Reading a nanobody interface on a Bola-like protein, one mutant at a time

The target is a Bola-like protein from Fungi.
Target sequence: MRLLSRRAVLLRAAPRPSLPRPSSALQPPEHLNSAEADIFATLSSGLTPTALEVQDISGGCGSMYALSVTSEKFRGLSTVKRHRLVNEVLKGRVEKWHGLQVRCYLPEGK
The binder is a nanobody, and residues in both chains are numbered sequentially along the sequences shown.
Starting design: QVQLVESGGGLVQPGRSLRLSCAASGYTLGNAIVAWYRQAPGKQRELVASISPSGSTLYADSVKGRFTISRDNGKNTVYLQMNSLKPEDTAVYYCNVLNSPYWGQGTQVTVSS
Every structure and every binding outcome described here is a computer prediction, not a laboratory measurement.

Q: The starting design is the first incumbent. What happens with the mutations I33V in CDR1 and S50V in CDR2?

A: This mutant is expected to be a much weaker binder, so the incumbent stays. Binder I33 rests against target E88 and V89, while S50 only grazes target L85. With both changed, the model no longer settles on a trustworthy placement. Valine is slightly smaller than isoleucine, which may cost some contact at position 33, but the pair cannot be separated.

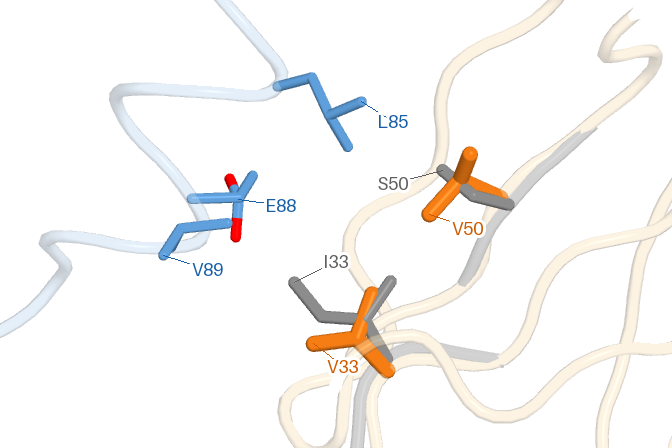
Old side chains are gray, new ones orange and target residues blue: I33V and S50V laid onto the earlier pose, near L85, E88 and V89. These views use one predicted model apiece and draw its polar contacts as dashes; the text follows the consensus of the predictions, so the two can differ.

Q: What if CDR3 takes the mutations L98D and S100P?

A: Predicted binding is greatly reduced, and the incumbent is kept. Binder L98 lies against target K73 and L85, and its backbone H-bonds to K73; S100 has only a slight contact with K73. The mutant has no reliable pose. A likely factor is that D98 puts a charge where a greasy side chain had met L85, though S100P may matter too.

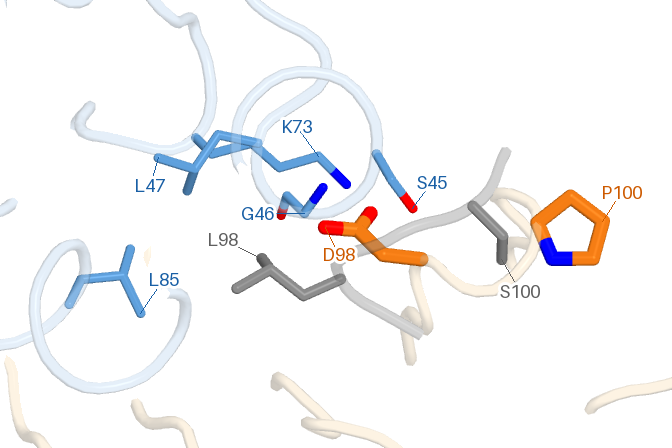
L98D and S100P laid onto the earlier pose, with target S45, G46, L47, K73 and L85.

Q: How does the incumbent respond to two milder mutations, L58M in CDR2 and N99T in CDR3?

A: It scores far above this mutant. Binder L58 touches target L77, K81, R84 and L85, and N99 lightly meets S45 and G46. The predicted placement becomes uncertain once both are replaced. Methionine is still greasy and threonine still polar, so the contacts do not explain so large a drop.

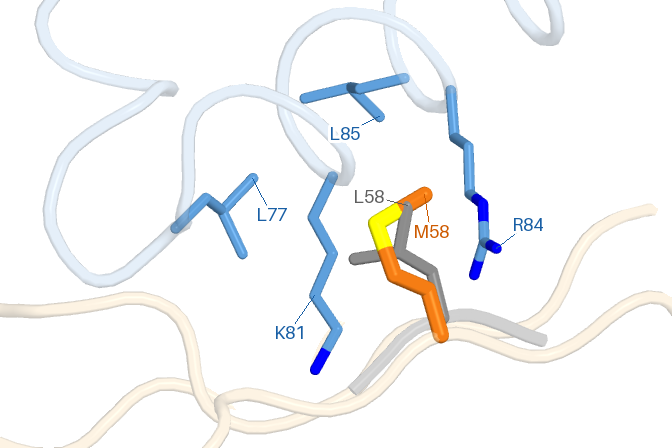
L58M beside target L77, K81, R84 and L85.

Q: Can larger side chains help, through S50R in CDR2 and N99F in CDR3?

A: Predicted affinity decreases sharply, and neither mutation is carried forward. In the incumbent, S50 and N99 make only light contacts, with target L85 and with S45 and G46 respectively. The mutant's position on the target cannot be predicted with confidence. Both mutations place a much larger side chain in a spot held by a small or medium one, so crowding is a plausible cause.

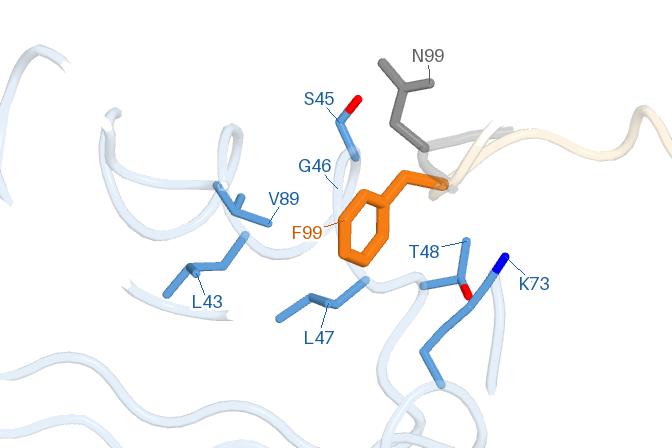
N99F laid onto the earlier pose, with target L43, S45, G46, L47, T48, K73 and V89.

Q: What does V97G do, removing a side chain from CDR3?

A: This single mutation is predicted to boost binding by a large margin, and the mutant becomes the incumbent. Binder V97 had only a faint contact with target K73; G97 H-bonds to K73 through its backbone. Elsewhere, I33 now reaches L85, Y37 lies against K73, and S52 contacts E88. Glycine's small size and flexibility may let the loop settle closer.

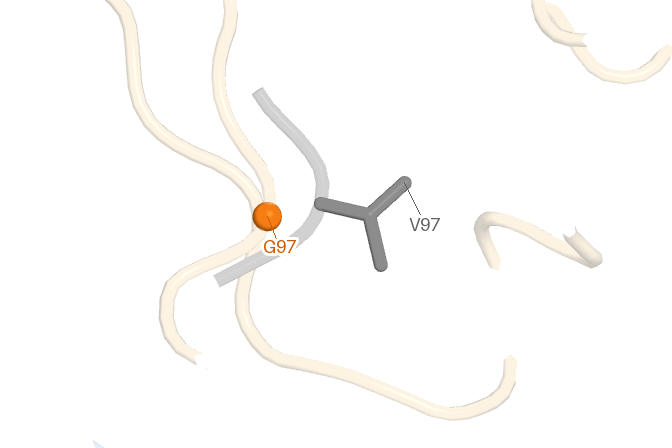
V97G in CDR3, with no target residue close enough to be drawn.

Q: With G97 in place, what follows from S52Y in CDR2?

A: The mutant is expected to be a far weaker binder, and the incumbent holds. Binder S52 touches target E88 and H-bonds to it. With Y52, the model gives no dependable pose. Tyrosine also carries a hydroxyl, so its much greater bulk is the likelier problem.

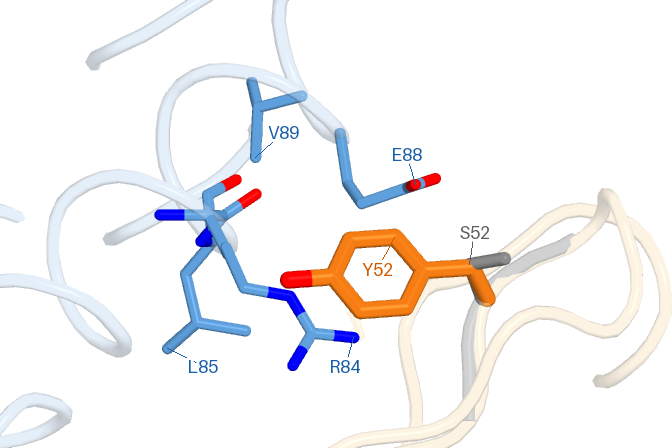
S52Y laid onto the earlier pose, with target R84, L85, E88 and V89.

Q: Does I33V fare differently against this incumbent when paired with S56T in CDR2?

A: No: predicted binding is again greatly reduced, and both mutations are dropped. Binder I33 now contacts target L85 and E88, and S56 sits at the edge of E88. The mutant's placement is unresolved. I33V has now appeared in two poor pairs, which fits a need for isoleucine's fuller shape, but it has not been tested alone.

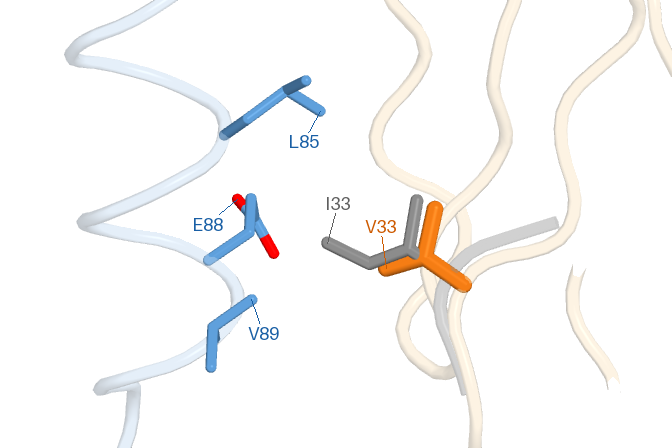
I33V laid onto the earlier pose, with target L85, E88 and V89.

Q: If glycine suits position 97, what about S100G in the same loop?

A: This mutant scores far below the incumbent, which remains. The backbone of binder S100 H-bonds to target K73, and after the mutation no confident arrangement is found. Glycine still has a backbone, so the lost side chain does not directly explain the result; extra flexibility at this point is one possible reason.

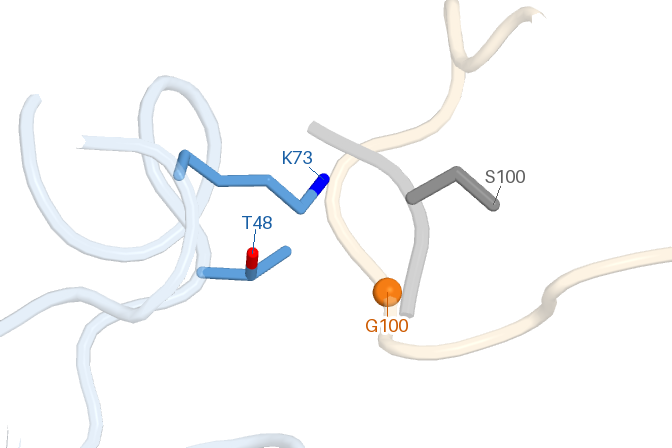
S100G laid onto the earlier pose, with target T48 and K73.

Q: What happens with S52H in CDR2 and G97Y in CDR3 together?

A: Predicted affinity falls steeply, and the incumbent is unchanged. Binder S52 H-bonds to target E88, and G97 uses its backbone to H-bond to K73. Neither contact can be placed reliably in the mutant. Both new side chains are much larger than the old ones, so bulk is a reasonable suspect, with the blame unassigned between them.

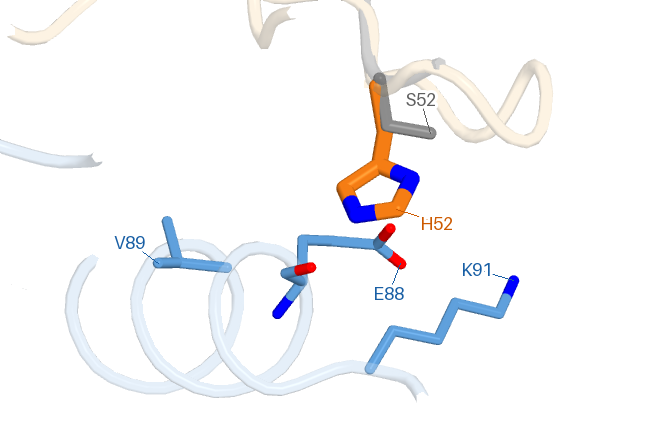
S52H laid onto the earlier pose, with target E88, V89 and K91.

Q: What do S54A in CDR2 and N99S in CDR3 do as a pair?

A: Predicted binding is improved, and both mutations enter the incumbent. Binder S54 loses its H-bond to target K91, as alanine has no hydroxyl, and S99 keeps a light touch on S45 and G46. E46 gains contact with G76, while I33 loses L85 and Y37 loses K73. The listed contacts shrink overall, so they do not explain the gain, and neither mutation can claim it.

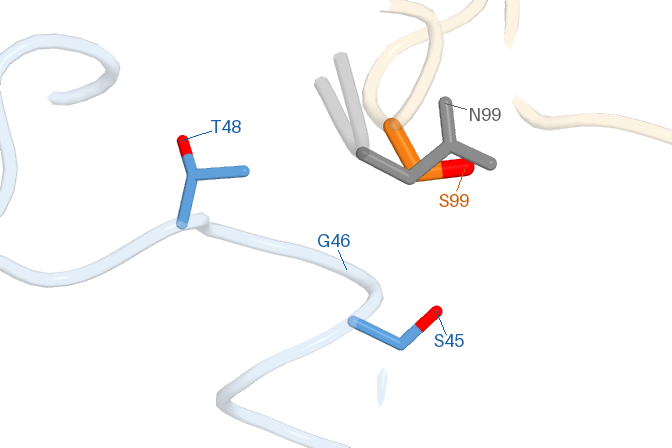
N99S with target S45, G46 and T48.

Q: Now S99 is in place. What do S50P in CDR2 and S99K in CDR3 bring?

A: The mutant is expected to bind much more weakly, so neither is kept. Binder S50 brushes target L85, and S99 sits lightly by S45 and G46. The modelled complex loses its confident pose. Lysine is long and charged where serine is small and neutral, which may disturb the fit, although S50P could also be responsible.

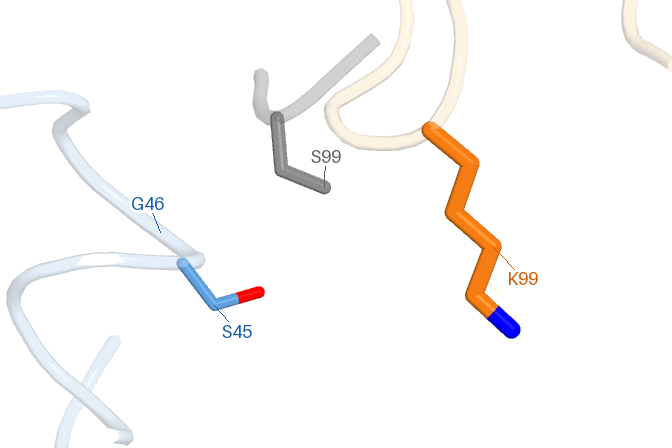
S99K laid onto the earlier pose, with target S45 and G46.

Q: How do S56A in CDR2 and L98P in CDR3 compare with the incumbent?

A: They are predicted to diminish binding severely, and the incumbent stands. Binder S56 H-bonds to target E88; L98 touches G46 and L85, with a backbone H-bond to K73. No firm pose survives the double change. Alanine cannot replace the serine's H-bond, which is one probable loss, but L98P changes a second contact point at the same time.

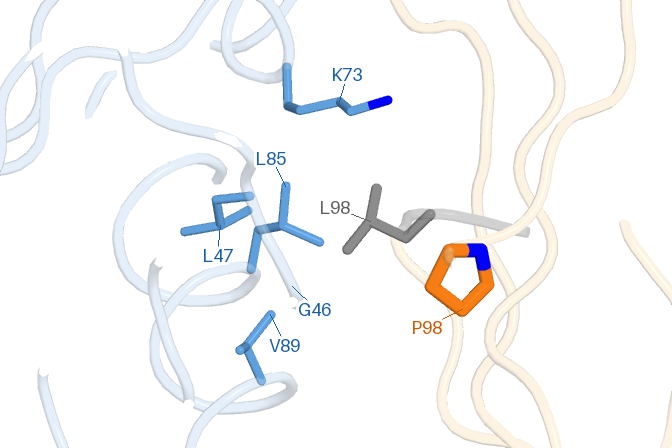
L98P laid onto the earlier pose, with target G46, L47, K73, L85 and V89.

Q: What if charges are added through S52E in CDR2 and S99R in CDR3?

A: Predicted binding drops by a wide margin, and the incumbent is retained. Binder S52 lies just within reach of target E88, and S99 lightly meets S45 and G46. The model cannot place the mutant with confidence. E52 would bring a negative charge near the negative E88, a likely penalty, while the share due to S99R is unknown.

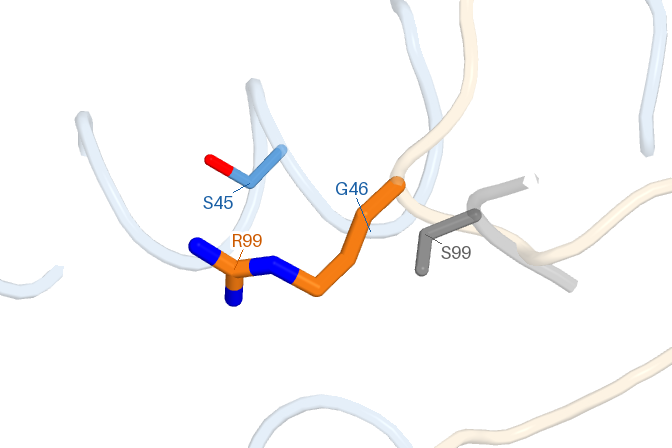
S99R with target S45 and G46.

Q: Within CDR2, what do S56G and L58R do?

A: The incumbent scores far above this mutant and is kept. Binder S56 H-bonds to target E88, and L58 covers L77, K81, R84 and L85. The mutant's pose is not dependable. R58 would set a positive charge beside the positive K81 and R84, so repulsion probably contributes, alongside whatever S56G costs.

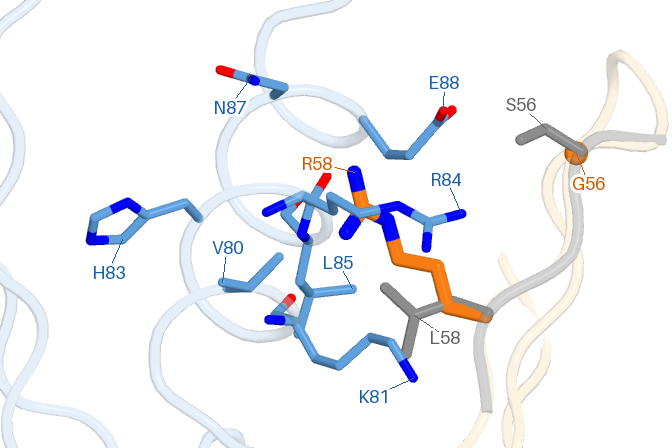
L58R and S56G laid onto the earlier pose, with target V80, K81, H83, R84, L85, N87 and E88.

Q: What about Y59E in CDR2 with L98F in CDR3?

A: This mutant is expected to be a much weaker binder, so the incumbent stays, even though its contacts can be modelled. E59 keeps the backbone H-bond to target K81. F98 keeps its backbone H-bond to K73 and touches L47, K73 and L85, but no longer G46. Meanwhile S56 loses its H-bond to E88, and L58 loses L85. The larger phenylalanine may shift its neighbors, though Y59E cannot be ruled out.

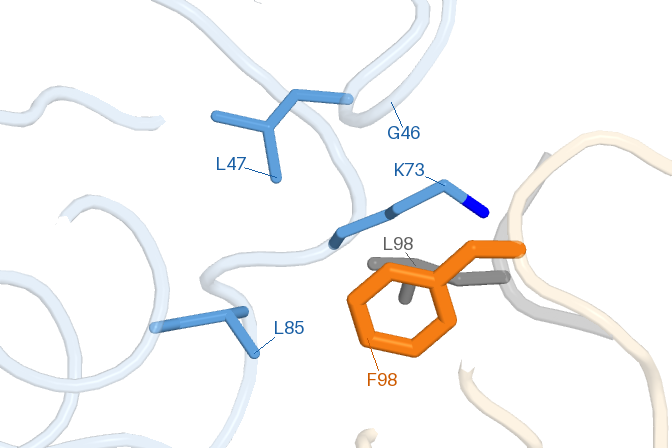
L98F, with the old binder laid onto the new pose, near target G46, L47, K73 and L85.

Q: And if CDR2 takes two isoleucines, L58I and Y59I?

A: Predicted affinity increases, and both mutations are carried forward in a new incumbent. Binder I58 still touches target K81, R84 and L85, though not L77, and I59 keeps the backbone H-bond to K81. E46 loses its contact with G76. Position 58 stays greasy, which fits its surroundings, but the contacts do not show where the gain arises or which mutation supplies it.

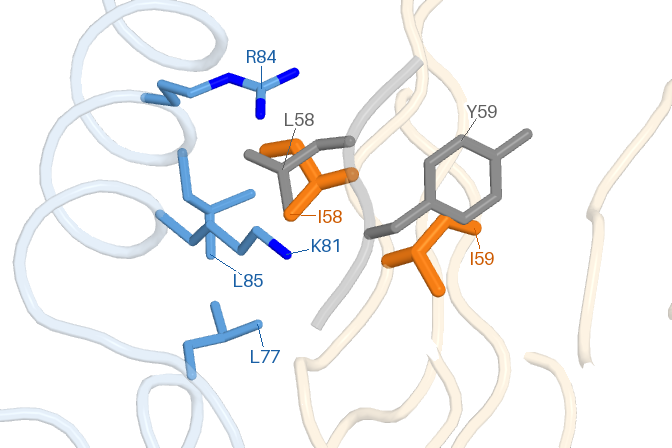
L58I and Y59I with target L77, K81, R84 and L85.

Q: Can S50F fill more space in CDR2?

A: It does, yet the mutant scores far below the incumbent. Binder S50 only skims target L85, whereas F50 lies against both L85 and E88. In exchange, I58 loses its contact with L85. The bulky ring may be taking the place of a better-fitting neighbor, so an added contact is not necessarily a net gain.

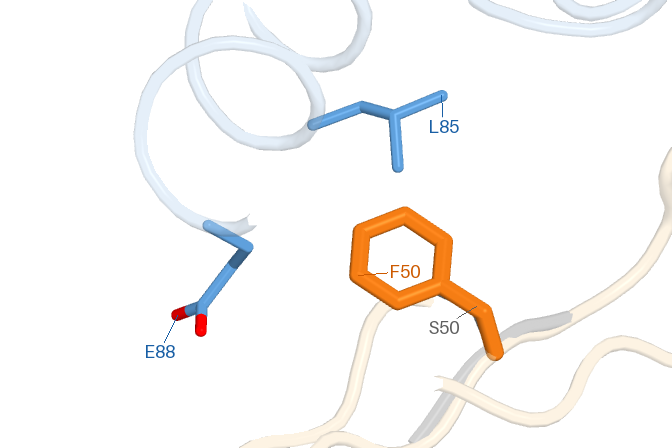
S50F with target L85 and E88.

Q: Do two large aromatic residues, S56Y and T57W, suit CDR2?

A: Predicted binding is greatly reduced, and the incumbent is unchanged. Binder S56 H-bonds to target E88, and T57 H-bonds to R84 through its backbone. Neither arrangement is confidently recovered in the mutant. Crowding by the two big side chains is a plausible cause, but the pair leaves their separate effects open.

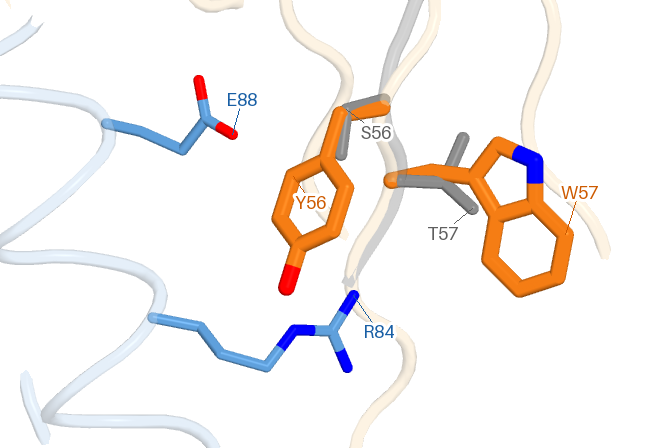
S56Y and T57W laid onto the earlier pose, with target R84 and E88.

The last incumbent is the best design overall. It carries V97G, S54A, N99S, L58I and Y59I, and is expected to be a far stronger binder than the starting design.
Final design: QVQLVESGGGLVQPGRSLRLSCAASGYTLGNAIVAWYRQAPGKQRELVASISPAGSTIIADSVKGRFTISRDNGKNTVYLQMNSLKPEDTAVYYCNGLSSPYWGQGTQVTVSS

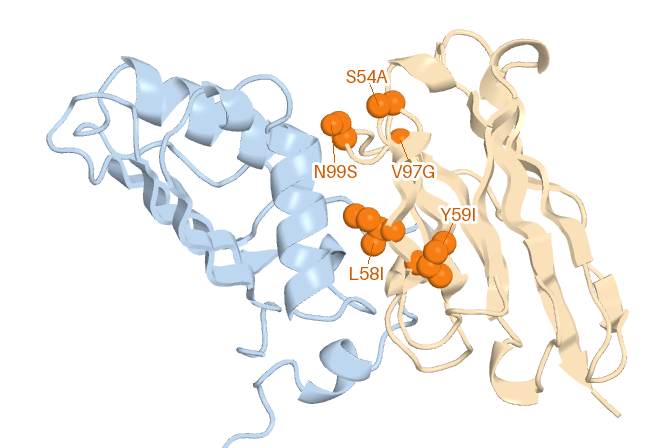
The whole final complex, with the target pale blue, the binder pale orange and the side chains that differ from the start shown as orange spheres.

What does this target want from a binder? The predictions favor a greasy CDR3 residue at 98, where leucine meets target G46, K73 and L85, and a compact greasy residue at 58, where isoleucine meets K81, R84 and L85. A positive charge at 58 is best avoided. Isoleucine at 33, against E88 and V89, also looks worth keeping, although valine was tried only in pairs.

Small residues are favored around them. Glycine at 97 has the clearest support, since V97G was tested alone. Serine is the safest choice at 50, 52 and 56: every replacement tried there lowered predicted binding, though many came in pairs. At 56 it H-bonds to E88. Serine at 99, which H-bonds to the backbone of S45 in the final model, belongs to an improved pair, while larger or charged residues there appeared only in poor ones. Serine at 100 is also worth keeping.

Some contacts depend on the backbone more than the side chain. T57 and position 59 H-bond to R84 and K81 this way, and 59 accepts isoleucine in an improved pair. In the framework, Q44, E46 and L47 engage R75, and D61 forms a salt bridge with K81; none of these was varied, so their value is inferred from contacts alone. K64 places a like charge near K81 and is also untested.

The broad lesson is to keep the greasy contacts snug, the nearby loop positions small, and charges matched to the target's positive K73, R75, K81 and R84 and its negative E88. More bulk, or even more contact, does not by itself favor stronger predicted binding.